# Nanobody variants against a bacterial iron-only hydrogenase system regulator

Target, iron-only hydrogenase system regulator (possibly a single domain): MDLRIAIVGIIVEDIKVSDKVNEVLHEYSQYIEGRMGLPKVDENVNVISIVMKAPQDEISAMTGKIGMIENVNCKAVYSRA

Starting nanobody binder, numbered sequentially along the chain: QVQLVESGGGSVQAGGSLRLSCAASGSTLSDYRIGWFRQAPGKEREGVAALLAKYDFTYYANSVKGRFTVSLDNAKNTVYLQMNSLKPEDTALYYCAAIDLDSDGNFGPSNFKYWGQGTQVTVSA

This is the structural model for those sequences.
Amino acid sequence: MDLRIAIVGIIVEDIKVSDKVNEVLHEYSQYIEGRMGLPKVDENVNVISIVMKAPQDEISAMTGKIGMIENVNCKAVYSRA
Amino acid sequence: QVQLVESGGGSVQAGGSLRLSCAASGSTLSDYRIGWFRQAPGKEREGVAALLAKYDFTYYANSVKGRFTVSLDNAKNTVYLQMNSLKPEDTALYYCAAIDLDSDGNFGPSNFKYWGQGTQVTVSA
């Protein structure tokens, strides 16, 4: 099983969905090497930066779930293949 | 390419139920991120419900949570939106939409690539 390293950026543009985002992140906590959160970067904008080390399918699952939450943008940047 | 066709819209009294269907052809829906959207007259199109079948994940807008349920029938390649306890404010044109499973972006109408033509739901007081 090959582990990949990714930086995952999450922009939350509605405070009402923050709990749902955190629920998903908790589900994948075993794969999260580090997390930085910046609340209120703008009036209604929170930013979360995640470093993951995980199988590709787990990274895709987490980012896919978060990306389907209303008012949340989620993108991953992968280490070299 | 996936082609999407909605059906099941109609008129109901407040408190009633409807089940919308979104039949797909050309591709298997379980390989996509699926969303239901709606647009009331004079309003922007908004997300209602989301489904990632591969990861057993659903999301519902707060305005419909507890009343609407999204599901997938793999054999029929059809997504359903069961709408219970309908209210007049649920009146809208409802759209089924999809985007490739590995696409980036948010749950917003501008991020979805494949769209049905919509089915009208009208809820009278």
């Amino acid at each position: 099983m090959d582990l990949r390293i990714a930086i995952v950026g999450i922009i939350v543009e509605d405070i009402k969905v923050s709990d749902k985002v955190n629920e998903v992140l908790h589900e994948y906590s075993q794969y999260i090497e580090g997390r930085m959160g910046l609340p209120k970067v703008d009036e209604n904008v929170n930013v979360i930066s995640i470093v993951m080390k995980a199988p590709q399918d787990e990274i895709s699952a987490m980012t896919g779930k978060i990306g389907m939450i209303e008012n949340v943008n989620c993108k991953a940047v992968y280490s070299r293949a | 390419q996936v082609q999407l066709v909605e059906s099941g819209g109609g008129s109901v009294q407040a408190g009633g139920s409807l089940r919308l269907s979104c039949a797909a052809s050309g591709s298997t829906l379980s390989d996509y991120r699926i969303g239901w959207f709606r647009q009331a007259p004079g309003k922007e199109r908004e997300g209602v419900a989301a489904l990632l079948a591969k990861y057993d994940f659903t999301y519902y807008a707060n305005s419909v949570k507890g009343r609407f349920t999204v599901s997938l029938d793999n054999a029929k390649n059809t997504v359903y939106l069961q709408m219970n306890s309908l209210k007049p404010e649920d009146t809208a044109l409802y759209y089924c939409a999809a985007i490739d499973l590995d696409s980036d972006g948010n749950f917003g109408p501008s991020n979805f690539k494949y769209w049905g033509q919509g089915t009208q739901v009208t809820v009278s007081a």

All structures, and all judgments of whether a mutation raised, lowered or preserved binding, were computed rather than measured.

## 1. Phe107→Val

Variant Phe107→Val was annotated as strongly affinity-lowering in the prediction, leaving the starting design as the incumbent. In the binder's CDR3, Phe107 had rested against target Met68 and Glu70 and formed a backbone-to-backbone hydrogen bond with Gly67. The mutant could not be placed reliably, perhaps because the short, branched valine could not cover the same surface.

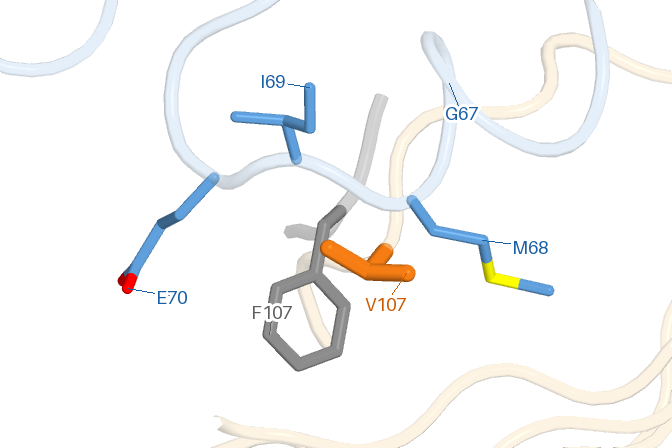
Phe107→Val near target Gly67, Met68 and Glu70, with the old side chain in gray, the new one in orange and target residues in blue. Each close-up shows one of several predicted models, with close polar atoms joined by dashes; a bond that most other predictions lack is treated as absent in the text.

## 2. Asp104→Val

For mutant Asp104→Val, predicted target binding was diminished, and the incumbent stood. Asp104 of CDR3 had lain against Lys75 on a target strand, whereas the valine variant had no dependable modelled arrangement. Removing a negative charge beside a lysine was a plausible cause.

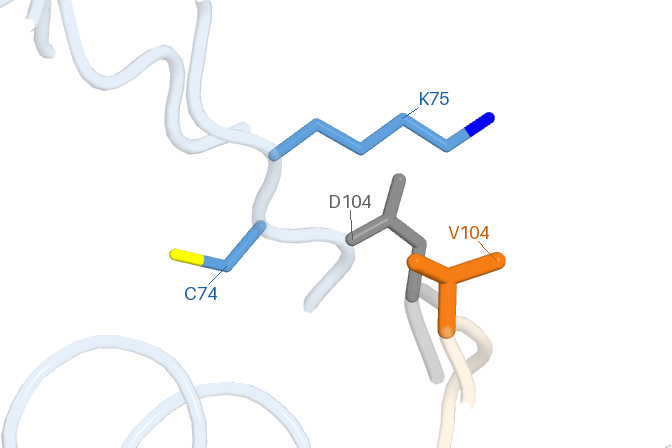
Asp104→Val with target Cys74 and Lys75.

## 3. Phe57→Ile

With Phe57→Ile, the computed affinity for the target fell sharply, and the mutation was dropped. The CDR2 phenylalanine had touched Lys20 and Lys65 on the target's helices, and without it the binding position became uncertain. Lysine has a long hydrocarbon stem, which a flat ring may have matched better than branched isoleucine.

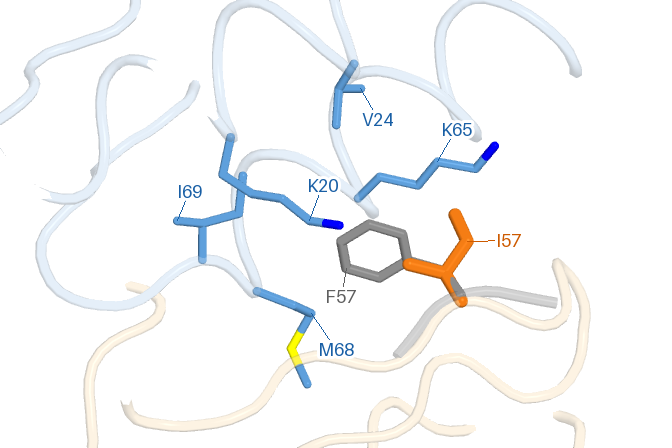
Phe57→Ile laid onto the earlier design's pose, with target Lys20, Val24 and Lys65.

## 4. Leu51→Thr + Leu52→Arg

On a first assessment, Leu51→Thr + Leu52→Arg seemed to hurt predicted binding badly, and neither mutation was kept. In CDR2, Leu51 had only grazed target Met68, while Leu52 had sat against Gly64 and Met68. No trustworthy complex emerged. A long, charged arginine probably suited that nonpolar patch poorly, although the mutations were not tested separately.

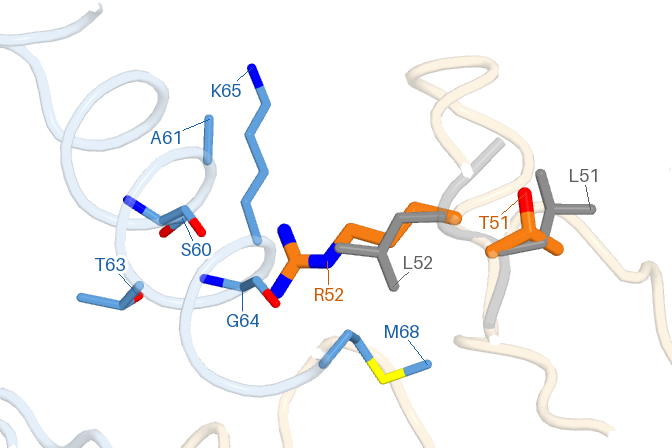
Leu51→Thr + Leu52→Arg laid onto the earlier design's pose, with target Gly64, Lys65 and Met68.

## 5. Phe112→Ile

Put simply, Phe112→Ile was predicted to leave the binder sticking about as tightly as before, so the incumbent remained. The CDR3 phenylalanine had touched target Met68; isoleucine made no lasting contact, and binder Ala50 also lost Met68. In possible compensation, binder Leu52 reached target Lys65, Phe57 reached target Val24, and Asn106 hydrogen-bonded to the backbone of target Val72.

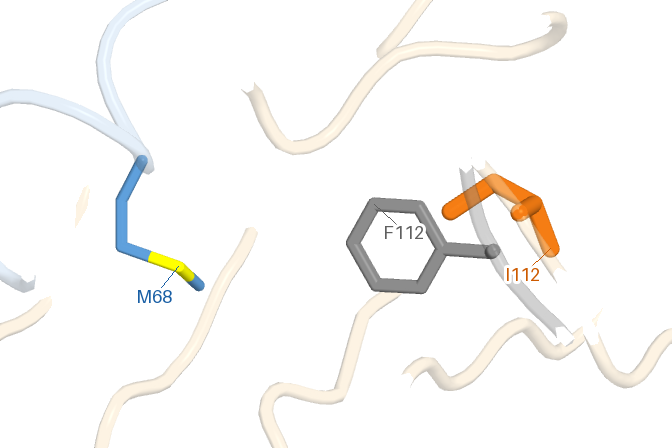
Phe112→Ile with target Met68.

## 6. Ser30→Ile + Gly108→Ser

The predicted consequence of Ser30→Ile + Gly108→Ser was strengthened binding, and this variant became the incumbent. Neither position 30 in CDR1 nor position 108 in CDR3 steadily touched the target, before or after. Elsewhere, binder Phe57 gained target Ile69, while Lys54 lost its salt bridge to target Asp57 and Tyr59 lost contact with target Lys20. These changes did not explain the gain, which could not be assigned to either mutation.

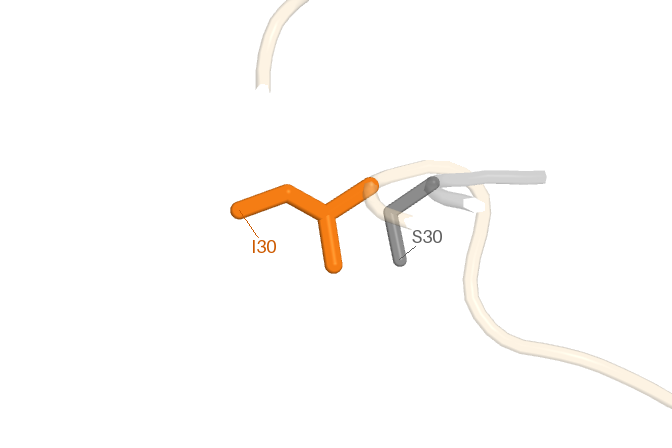
Ser30→Ile, with no target residue close enough to be drawn.

## 7. Tyr55→Phe

Variant Tyr55→Phe was annotated as affinity-lowering in the modelling and was set aside. Tyr55 in CDR2 had lain against target Ala61 and Lys65, whereas phenylalanine kept only Ala61. Binder Phe57 also lost target Ile69, and Phe107 lost target Glu70. The tyrosine hydroxyl may have helped seat the loop, although no hydrogen bond from it was identified.

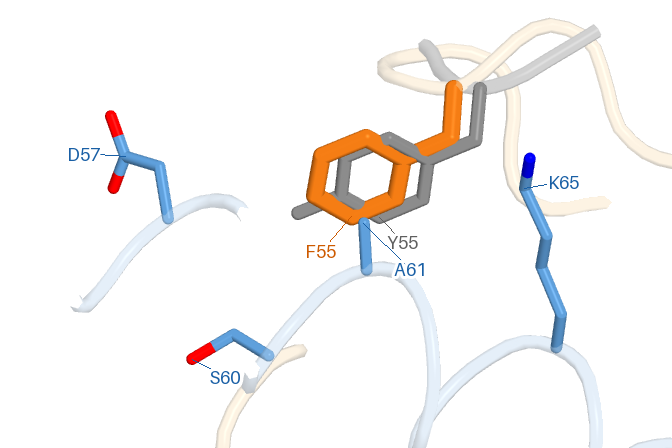
Tyr55→Phe with target Ala61 and Lys65.

## 8. Phe57→Asp + Tyr59→Trp

For mutant Phe57→Asp + Tyr59→Trp, computed target binding was greatly diminished, and the incumbent was retained. Of these CDR2 residues, Phe57 had contacted target Lys20, Lys65 and Ile69, and Tyr59 had contacted target Ile69 and Glu70. The variant could not be positioned with confidence. Despite the nearby lysines, aspartate may have been a poor replacement for a nonpolar ring, and tryptophan's bulk may also have interfered.

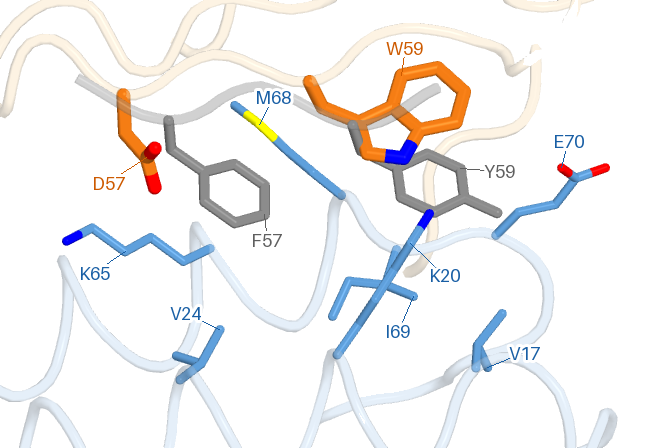
Phe57→Asp + Tyr59→Trp with target Lys20, Lys65, Ile69 and Glu70.

## 9. Leu52→Ile

With Leu52→Ile, the modelled affinity rose, and the mutation was carried into a new incumbent. Isoleucine kept the CDR2 leucine's contacts with target Gly64 and Met68 and added Lys65. Binder Asp104 also gained a backbone hydrogen bond to target Lys75. Moving the branch point nearer the backbone, with size and hydrophobicity preserved, apparently improved the fit against the target helix.

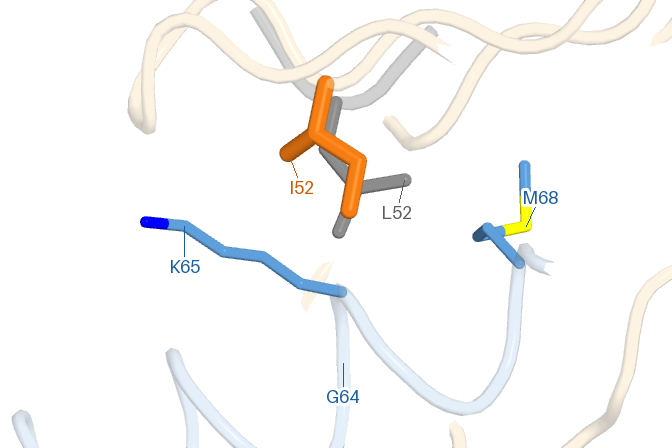
Leu52→Ile with target Gly64, Lys65 and Met68.

## 10. Ala50→Gly + Asp104→Asn

In the prediction, Ala50→Gly + Asp104→Asn appeared to hurt binding severely, and the pair was discarded. Ala50 in CDR2 had touched target Met68, which glycine hardly reached. Asp104 had held target Lys75 through a salt bridge and a backbone hydrogen bond; neutral asparagine merely lay against it. Binder Thr58 lost its backbone hydrogen bond to target Lys20, although Phe57 gained target Met68. The missing methyl group, the missing charge or both could have been responsible.

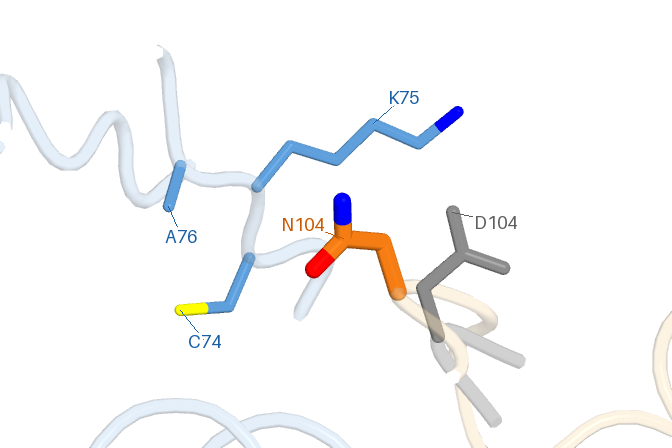
Asp104→Asn with target Cys74, Lys75 and Ala76.

## 11. Tyr55→Trp + Tyr59→Lys

In short, Tyr55→Trp + Tyr59→Lys was expected to make the binder stick far less tightly, and the incumbent stayed. Tyr55 had rested on target Ala61 and Lys65, while Tyr59 had met target Ile69 and Glu70, hydrogen-bonding to the latter. No reliable binding geometry was found. Lysine might have paired with Glu70, but any such benefit was apparently outweighed by the lost ring, the larger residue at 55, or both.

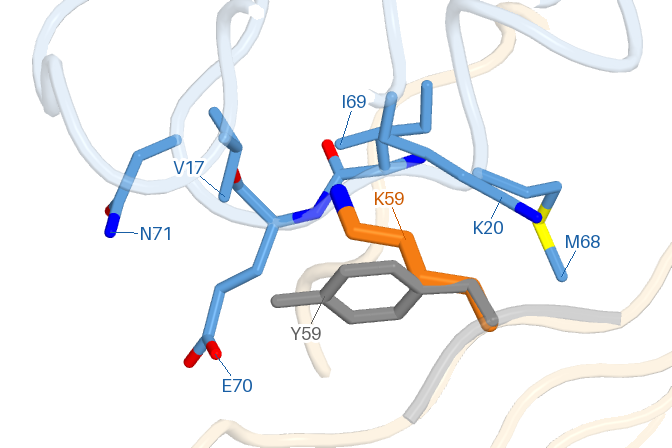
Tyr59→Lys laid onto the earlier design's pose, with target Ile69 and Glu70.

## 12. Tyr55→Phe + Asp104→Tyr

The computed consequence of Tyr55→Phe + Asp104→Tyr was greatly weakened binding, so neither was adopted. This time Phe55 preserved the contacts with target Ala61 and Lys65. Tyr104, however, made no stable target contact, giving up the salt bridge and backbone hydrogen bond to Lys75. That loss probably mattered, but Tyr55→Phe had been unfavorable alone in variant 7 and may have contributed.

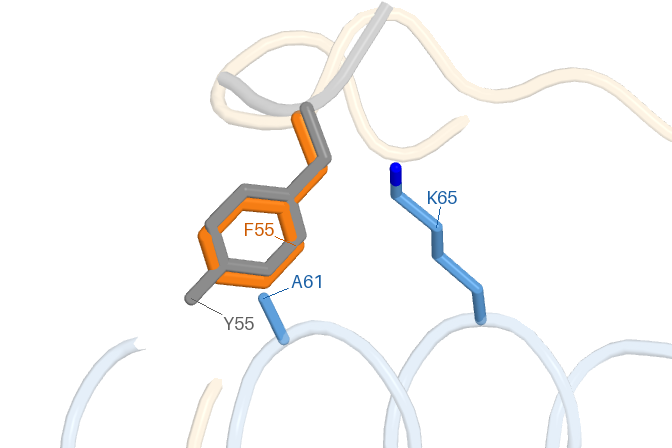
Tyr55→Phe with target Ala61 and Lys65.

## 13. Phe107→His

Variant Phe107→His was predicted to be strongly affinity-lowering and did not replace the incumbent. Phenylalanine had engaged target Gly67, Met68 and Glu70; in a shifted complex, histidine instead touched target Thr63 and Gly64 and hydrogen-bonded to the Ser60 backbone. Backbone hydrogen bonds from binder Thr58 to target Lys20 and from Asp104 to target Lys75 disappeared. Together with variant 1, this suggested that position 107 needed a ring both large and nonpolar.

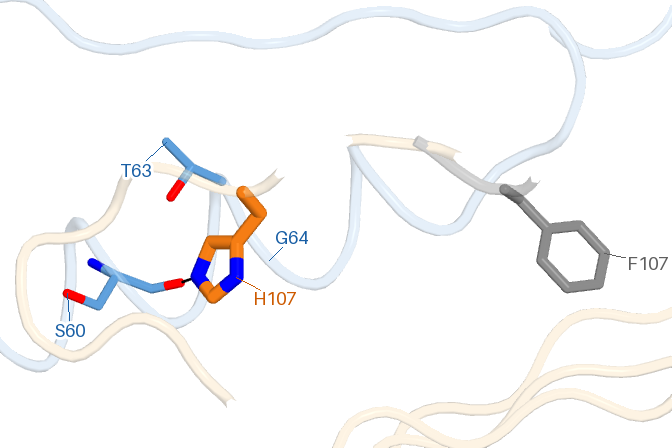
Phe107→His with the old binder laid onto the new pose, beside target Ser60, Thr63 and Gly64.

## 14. Arg33→Tyr

For mutant Arg33→Tyr, predicted target binding was enhanced, and it took over as the incumbent. The CDR1 arginine had touched target Met68; tyrosine retained that contact and extended to Gly64, although binder Asp104 lost its backbone hydrogen bond to target Lys75. Glycine leaves a helix surface exposed, and an uncharged ring plausibly covered it and the neighboring methionine better than arginine did.

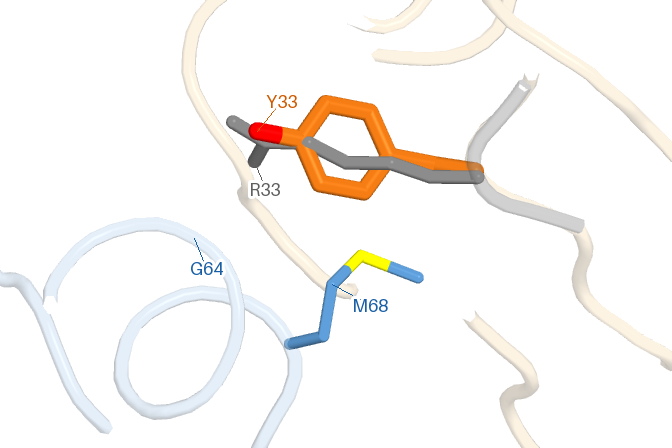
Arg33→Tyr with target Gly64 and Met68.

## 15. Ile52→Gln

With Ile52→Gln, the expected affinity fell steeply, and isoleucine was kept. Ile52 had nestled against target Lys65 and Met68, whereas the glutamine variant yielded no credible placement. A polar amide was probably costly to bury there, in line with the result for the arginine-containing variant 4.

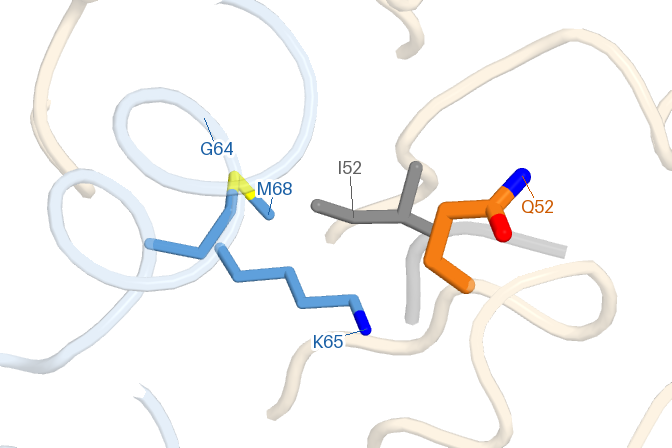
Ile52→Gln with target Gly64, Lys65 and Met68.

## 16. Phe57→Gly

As modelled, Phe57→Gly seemed to hurt binding greatly, leaving the incumbent unchanged. Glycine removed the entire side chain that had lain against target Lys20 and Lys65, and the binder's position became unreliable. Lost surface coverage, perhaps compounded by a more flexible CDR2, was the likely cause.

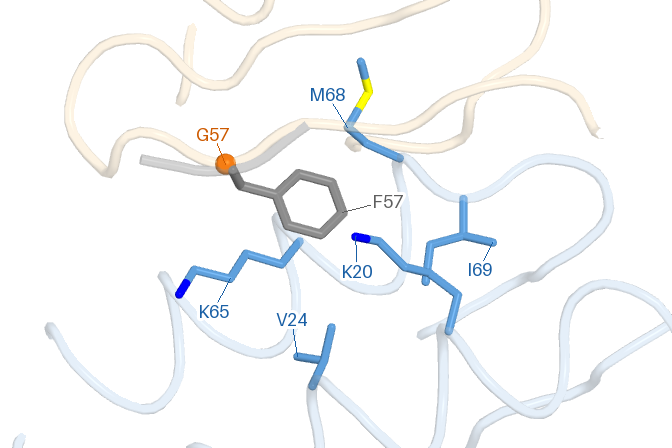
Phe57→Gly laid onto the earlier design's pose, with target Lys20, Val24 and Lys65.

## 17. Phe57→Tyr + Asp104→Tyr

Put simply, Phe57→Tyr + Asp104→Tyr was predicted to make the binder hold the target far less tightly, and it was not carried forward. Phe57 had contacted target Lys20 and Lys65, and Asp104 had formed a salt bridge with target Lys75. The new complex was too uncertain to interpret. Because the acidic residue was removed at the same time, tolerance for a hydroxyl at position 57 remained unresolved.

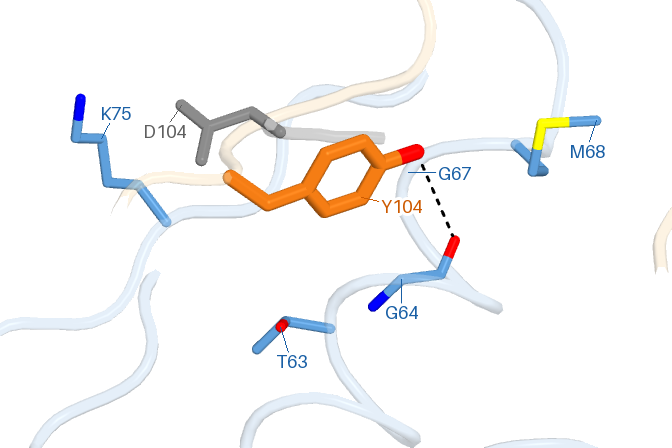
Asp104→Tyr with target Gly67, Met68 and Lys75.

## 18. Tyr33→Ala

The modelled consequence of Tyr33→Ala was much weaker binding, so tyrosine stayed. Alanine still touched target Met68 but no longer reached Gly64. Binder Ala50 also lost target Met68, and Ile52 lost target Lys65. The benefit in variant 14 therefore seemed to come from the tyrosine itself, beyond simple removal of arginine's charge.

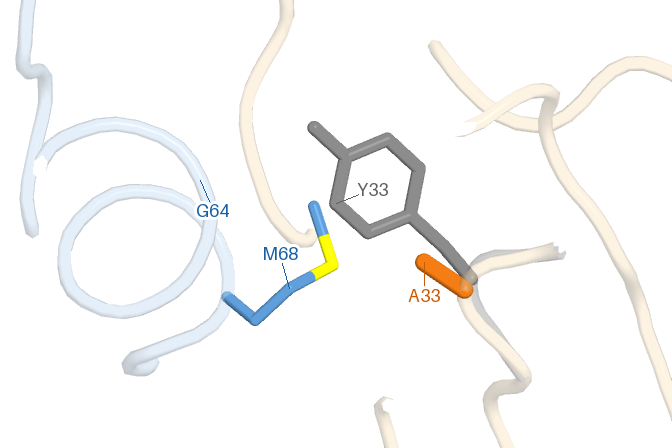
Tyr33→Ala with target Gly64 and Met68.

## 19. Phe57→Met

Variant Phe57→Met was annotated as strongly affinity-lowering by the calculation, and the incumbent held. With methionine in place of the ring against target Lys20 and Lys65, no well-defined complex was obtained. As with isoleucine, hydrophobicity alone appeared insufficient, pointing to the size and flat shape of phenylalanine.

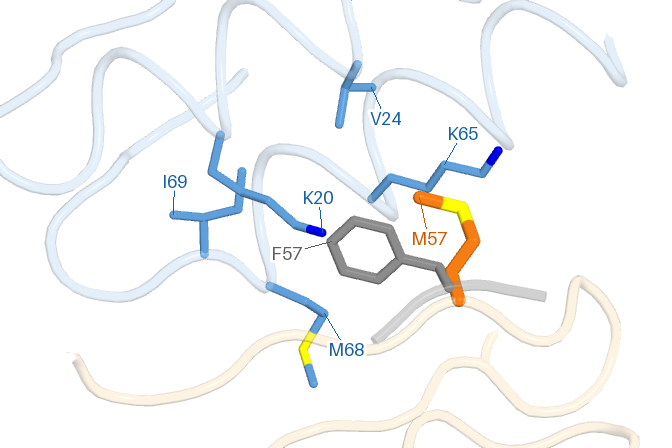
Phe57→Met laid onto the earlier design's pose, with target Lys20, Val24 and Lys65.

## The final design and what the target favored

The best design was variant 14, which carried Ser30→Ile + Arg33→Tyr + Leu52→Ile + Gly108→Ser. Its predicted binding was far better than that of the starting design, and its interface was modelled with confidence.

Final sequence: QVQLVESGGGSVQAGGSLRLSCAASGSTLIDYYIGWFRQAPGKEREGVAALIAKYDFTYYANSVKGRFTVSLDNAKNTVYLQMNSLKPEDTALYYCAAIDLDSDGNFSPSNFKYWGQGTQVTVSA

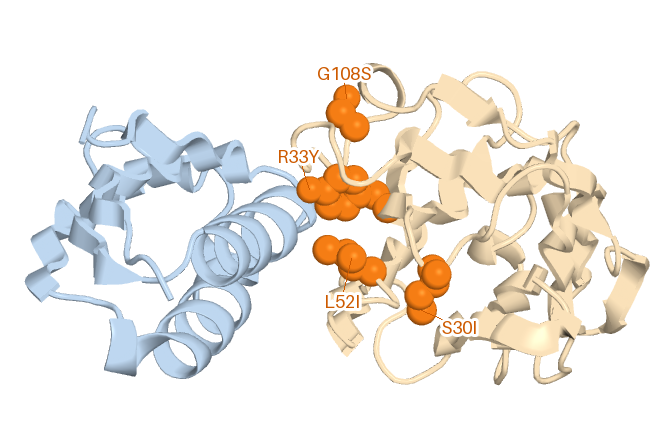
The whole final complex, with the target in pale blue, the binder in pale orange and side chains that differ from the start as orange spheres.

The predictions favored close, largely nonpolar coverage of the target helix around Met68. Binder Tyr33, Ala50, Ile52, Phe107 and Phe112 all met that methionine. The preferred residues were a large aromatic at 33, a branched hydrophobic residue at 52, with isoleucine ahead of leucine, and phenylalanine at 107, whose backbone also bonded to target Gly67. Position 112 tolerated isoleucine.

Around this patch, the predictions favored tyrosine at binder position 55 against target Ala61 and Lys65, phenylalanine at 57 against target Lys20 and Lys65, and aspartate at 104 opposite target Lys75. Binder Thr58 supplied a backbone hydrogen bond to target Lys20, and Tyr59 lay against target Ile69 and hydrogen-bonded to Glu70. Ala50 and Tyr59 were changed only alongside other residues, so their requirements were less certain, and the gain from Ile30 and Ser108 remained unexplained.

The changes to avoid, according to the predictions, were shrinking the side chain at 33, placing a polar group at 52, removing the hydroxyl at 55, substituting a nonaromatic residue at 57, losing the negative charge at 104, and putting a smaller or more polar residue at 107.